A phenylalanine on a surface loop is the landmark of this site on cerato-platanin from Polyporales, and nearby are a nonpolar patch and a strand bearing an arginine and a glutamate. The binder is a helical miniprotein of 81 residues. All complexes described here are modeled, so both structures and binding outcomes are predictions rather than measurements.

Target: MRSSTFASVAALLAFPVVHGQDMGTPMNVSVSFDQTYDNPNNSMDLVACSDGINGLITRNGWTTFGQASGFPNIGGSFAVAGFDSPNCGTCWQLSFAATNKTLNVLAIDVAPLGFNIALEAMNVLTNNASVDLGRVEMTAVQVDATGCEQGGVKKLPPSVHG

Starting binder: MTFEEFYDSDDLDEMDRYVAEEFGGDLDRILRGPDGERMLRMMYESAEEAAAQPGLDEADRRRLERMKRLIERYREEIERR

Each variant is compared with the reference, the best design so far, which is initially the starting binder. Edits always refer to the binder.

The first variant is V19Y/D35Y/L40I/L64S. Val19 grazes target Pro112 and Leu113, and Leu40 grazes Leu113. Asp35 packs on target Met27 and hydrogen-bonds to the Asn28 backbone, while Leu64 rests on target Gly82. The result is a predicted loss. The binder docks differently, with Tyr19 on target Ala81 and Tyr35 on Phe83, which obscures each edit's effect.

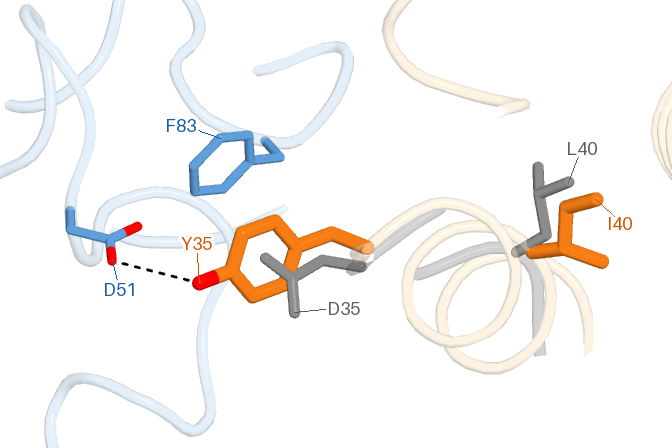
D35Y and L40I near target Asp51 and Phe83, with the old binder laid onto the new pose (old side chains gray, new ones orange, target blue). Throughout, dashed lines are the polar contacts of just the one model drawn; the text follows the consensus of the predictions, so the two can differ.

In R38P/L40I/Q53I, the main contact at stake belongs to Arg38, which lies on target Thr25 and Met27 and bonds to the Thr25 backbone. Leu40 brushes target Leu113, and Gln53 brushes Ile53, Asn54 and Asp84. The calculation disfavors the variant. Ile53 of the binder packs on target Asp84, but Pro38 hardly reaches Met27. Proline cannot donate the lost hydrogen bond and may also distort helix 4.

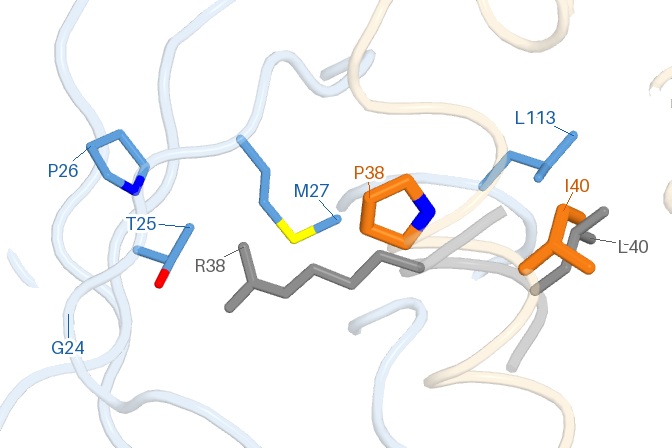
R38P and L40I with target Thr25, Met27 and Leu113.

E49L replaces a helix 4 glutamate that packs on target Pro86. Predicted binding is essentially unchanged, and the reference stays. Leu49 only skims the proline, while binder Gln53 gains a bond to the target Asp84 backbone. The glutamate's charge appears dispensable.

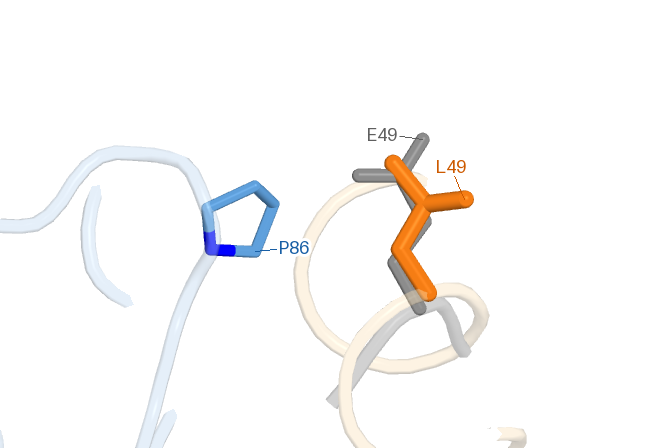
E49L beside target Pro86.

L31M alters a helix 3 leucine seated on target Leu113. This gives a predicted loss. Met31 finds no stable contact, and binder Leu56 also leaves target Phe83. The branched leucine probably fits this spot better than a flexible, unbranched chain.

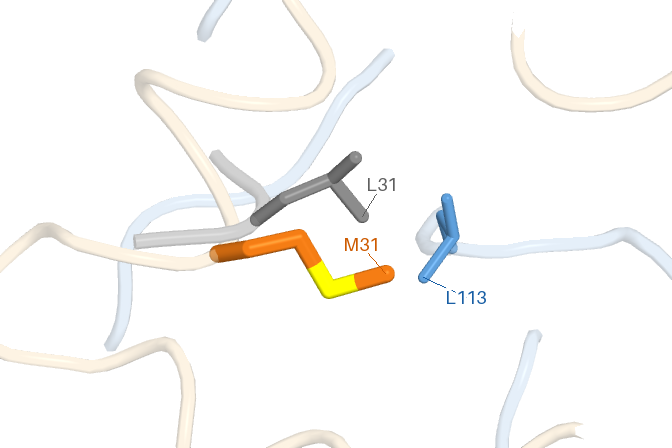
L31M beside target Leu113.

Next comes F3Y/D35N/M43A/Q53E. Phe3 covers target Val110 and Pro112, Asp35 holds Met27 and Asn28, Met43 lies on Phe78, and Gln53 sits loosely by Asp84. The calculation shows no clear preference, so nothing is kept. The pose nevertheless changes: Tyr3 meets target Phe78, Asn35 meets Phe83, and Glu53 pairs with Arg135. The tie therefore says little about the original contacts.

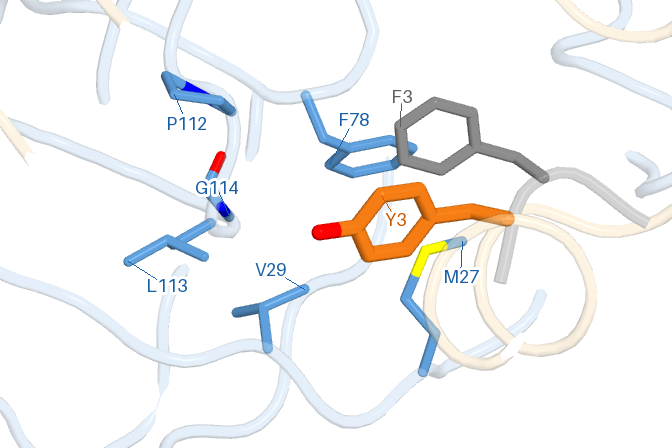
F3Y near target Met27, Phe78 and Leu113, with the old binder laid onto the new pose.

L27F/D35E/E49P/L56Q changes residues that respectively graze target Leu113, hold Met27 and Asn28, pack on Pro86 and pack on Phe83. A predicted loss follows. Phe27 now packs on Leu113, but binder Leu31 no longer does, and Glu35 lacks the bond to the Asn28 backbone. These losses, or a proline within helix 4, could be responsible.

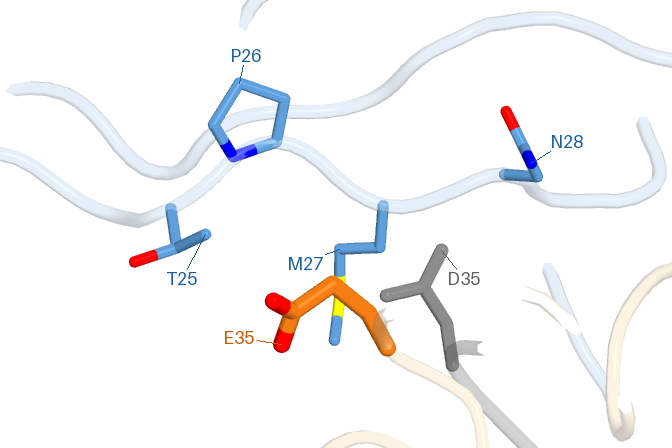
D35E with target Met27 and Asn28.

In E22Y/F23W/R29H/D35Y, Glu22 and Arg29 start in salt bridges with target Arg135 and Glu137, respectively. Phe23 nestles among target Ser30, Pro112, Leu113 and Arg135, and Asp35 adjoins Met27 and Asn28. The variant is strongly disfavored by the calculation, and no reliable docking emerges. Removing the charge pairs while adding bulky rings may be more than this edge can accommodate.

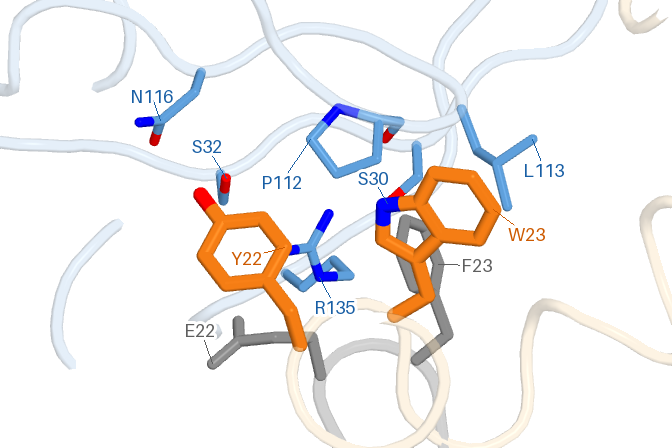
F23W and E22Y near target Ser30, Pro112, Leu113 and Arg135, with the variant laid onto the earlier pose.

E22D/I30A/R38Q/A50Q involves the partner of target Arg135, a light contact with Ser30, the arginine on Thr25 and Met27, and an alanine bordering the target's Phe83–Pro86 loop. The predicted loss is large. Asp22 retains the salt bridge, but Gln38 gives up Thr25. Gln50 bonds to the target Gly82 and Phe83 backbones, while binder Ser46 loses its bonds to Ala81 and Ser85 and gains one to Asn87. Binder Leu56 leaves Phe83, so the larger residue at 50 may crowd the loop.

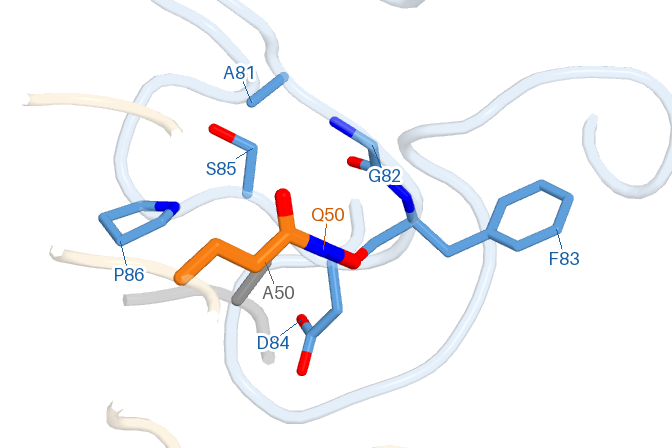
A50Q against the target loop from Ala81 to Pro86.

R29M/R38D/A50R/Q53R replaces the arginines facing target Glu137 and Thr25, along with residues lightly touching the region around Asp84. Here the calculation gives a large loss, with no dependable pose. Losing both arginines' polar contacts is a plausible cause, as is added bulk beside the loop.

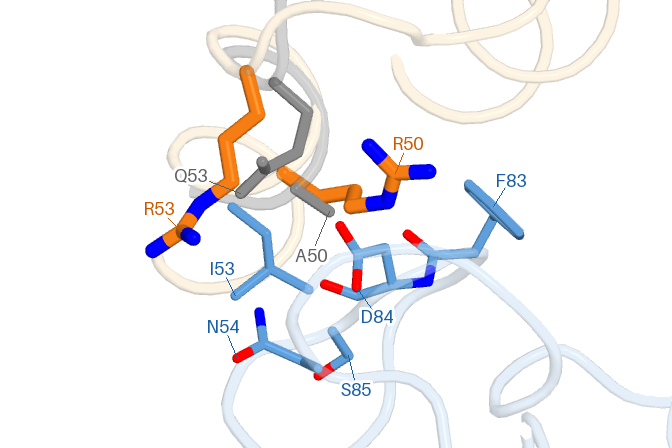
A50R and Q53R near target Phe83, Asp84 and Ser85, with the variant laid onto the earlier pose.

E22R/F23Y/D60N changes the glutamate paired with target Arg135, the neighboring ring against Pro112 and Leu113, and an aspartate on Phe83. It yields a predicted gain and becomes the reference. Tyr23 preserves the ring's packing and adds hydrogen bonds to the target Pro112 and Gly114 backbones. Arg22 bonds to target Ser32 and Asn116, despite lying near the like-charged Arg135, and Asn60 stays on Phe83. The new bonds plausibly outweigh the lost salt bridge, although no edit is tested alone.

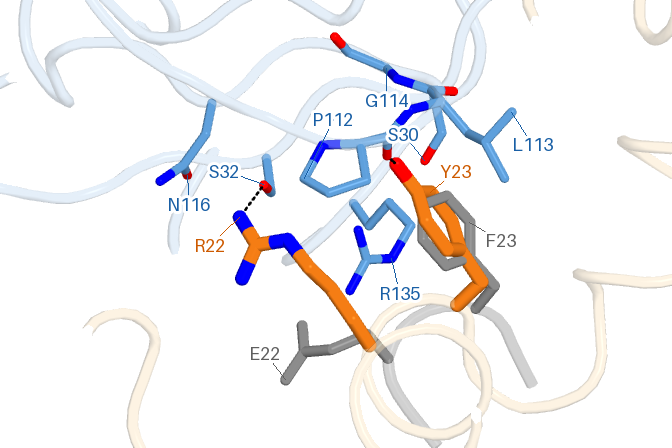
F23Y and E22R with target Ser32, Pro112, Gly114, Asn116 and Arg135.

M39Q concerns a helix 4 methionine packed on target Phe78 and Leu113. It is disfavored by the calculation. Gln39 keeps that packing and even bonds to the target Asn28 backbone. The cost of stripping water from an amide in this nonpolar patch likely exceeds the bond's value.

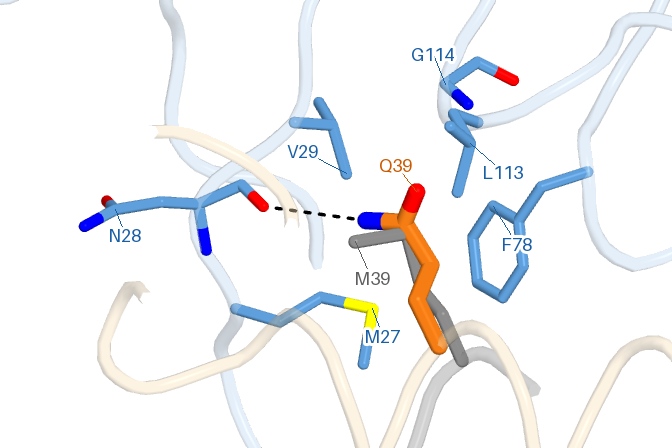
M39Q with target Asn28, Phe78 and Leu113.

F3N/I30Q/L31N puts amides in place of Phe3 on target Val110, Ile30 near Ser30 and Leu113, and Leu31 on Leu113. The outcome is a predicted loss. Asn3 bonds to target Tyr37, Asp109 and the Val110 backbone, but Gln30 has no lasting contact and Asn31 scarcely meets Leu113. Binder Tyr23 also loses its bond to Gly114. Again, added polar contacts seem not to repay lost nonpolar packing.

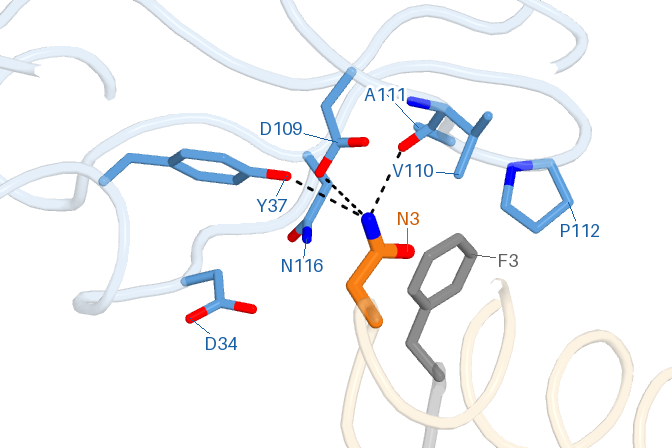
F3N with target Tyr37, Asp109 and Val110.

Y7L/R41H/A47Y/M67N removes a tyrosine that rests on target Gly82 and bonds to the Phe83 backbone, and an arginine paired with target Asp22. Ala47 and Met67 both skim target Ala81. The calculation strongly disfavors this combination. The binder moves, bringing Tyr47 and Asn67 to target Asp132, while Leu7 and His41 have no steady partners. Lost anchors or the bulk at 47 may displace it.

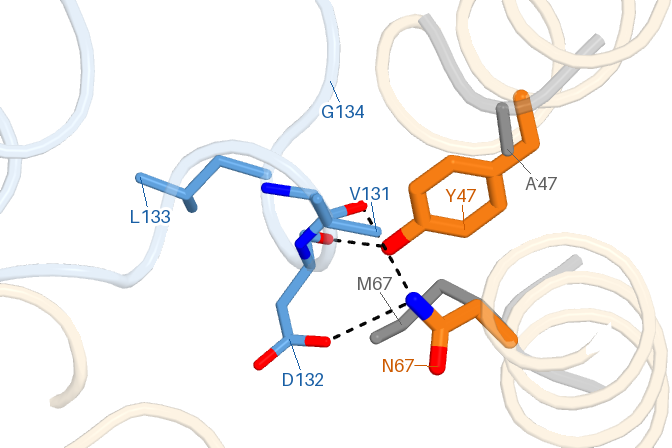
A47Y and M67N near target Val131 to Gly134, with the old binder laid onto the new pose.

S46D edits a helix 4 serine that hydrogen-bonds to target Ser85 and the Ala79 and Ala81 backbones. The calculation favors it, and Asp46 joins the reference. The aspartate bonds to Ser85, the Ala81 backbone, and both the backbone and side chain of Asn87, packing closely against them. A carboxylate probably suits this loop because it can accept hydrogen bonds from several directions.

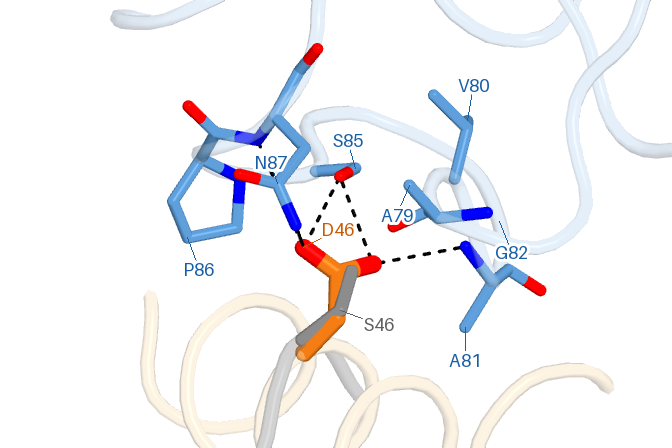
S46D with target Ala81, Ser85 and Asn87.

Q53N shortens a loop glutamine that now packs on target Asp84. No appreciable change is predicted, and the edit is dropped. Asn53 bonds to the Asp84 side chain and backbone and touches target Ile53. Such peripheral bonds may merely replace bonds to water.

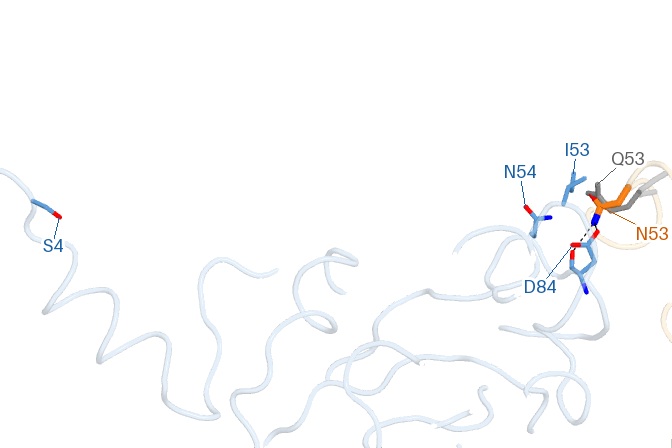
Q53N with target Ile53 and Asp84.

In F3M/E4D/D16E/D28E, Phe3 lies on target Val110, whereas the acidic residues have no regular target contact. The variant brings a predicted gain and is adopted whole. Met3 extends across target Val110, Ala111 and Pro112. Asp4 comes near the like-charged target Asp109, Glu16 and Glu28 remain unengaged, and binder Tyr23 loses bonds to the Leu113 and Gly114 backbones. The methionine's broader packing is the likeliest explanation, though it is not isolated.

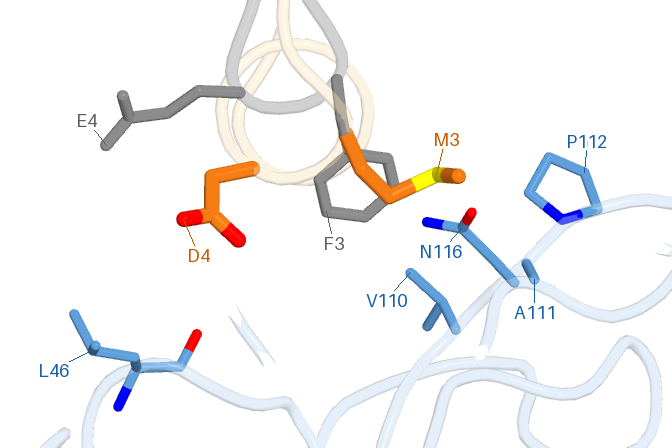
F3M and E4D near target Val110, Ala111 and Pro112.

M3F/Y23F/D46S restores starting residues in place of Met3 on target Val110–Pro112, Tyr23 bonded to the Pro112 backbone, and Asp46 in the Ala81–Asn87 loop. A large predicted loss results. Phe3 packs only on Val110, Phe23 lacks the hydroxyl for that bond, and Ser46 loses Asn87. This supports the replaced residues as a group without apportioning credit.

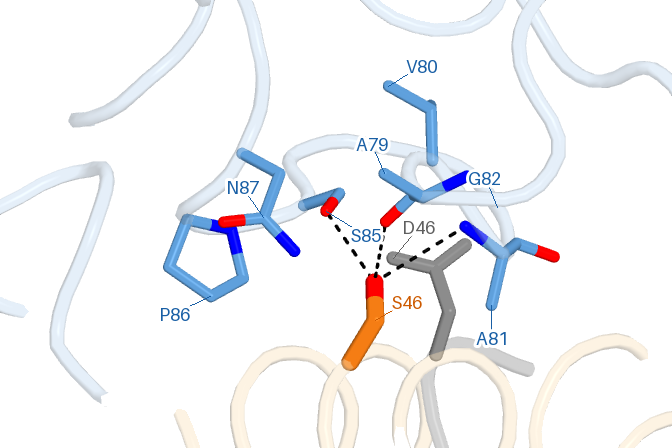
D46S with target Ala79, Ala81, Ser85 and Asn87.

The best design overall carries F3M/E4D/D16E/E22R/F23Y/D28E/S46D/D60N. It has a confidently modeled interface and a large predicted gain over the start.

Final binder: MTMDEFYDSDDLDEMERYVAERYGGDLERILRGPDGERMLRMMYEDAEEAAAQPGLDEANRRRLERMKRLIERYREEIERR

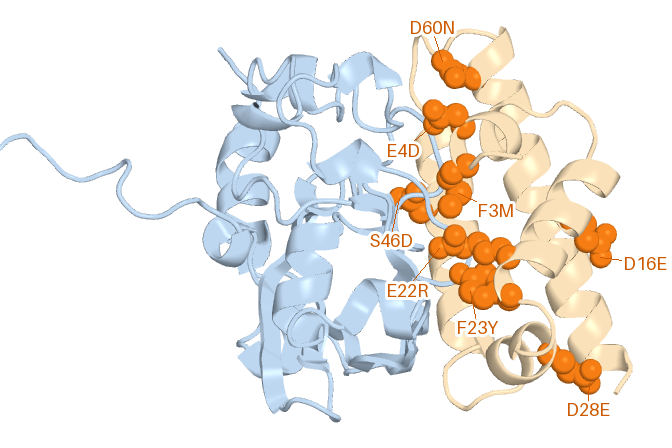
The final complex, with the target pale blue, the binder pale orange and side chains that differ from the start as orange spheres.

For this target, the predictions favor a nonpolar center surrounded by well-placed polar groups. Binder Leu31, Met39, Met42 and Met43 cover the target's Phe78 and Leu113 patch, with leucine preferred to methionine at 31 and methionine to glutamine at 39. Binder position 46 favors aspartate for the target's Ala81–Asn87 loop, the only gain traced to a single edit. Combined edits support methionine at 3 over target Val110–Pro112, tyrosine at 23 bonding to the Pro112 backbone, and arginine at 22 reaching Ser32.

Binder Tyr7, Arg29, Asp35 and Arg38 supply polar contacts at the rim and appear worth keeping, although each is changed only alongside other edits. Positions 49 and 53 tolerate the single substitutions tried. The predictions argue against polar residues on the nonpolar patch and, less directly, against proline in helix 4 or bulky residues at 47 and 50. Added hydrogen bonds alone do not ensure a predicted gain, and they seem most useful where existing packing is preserved.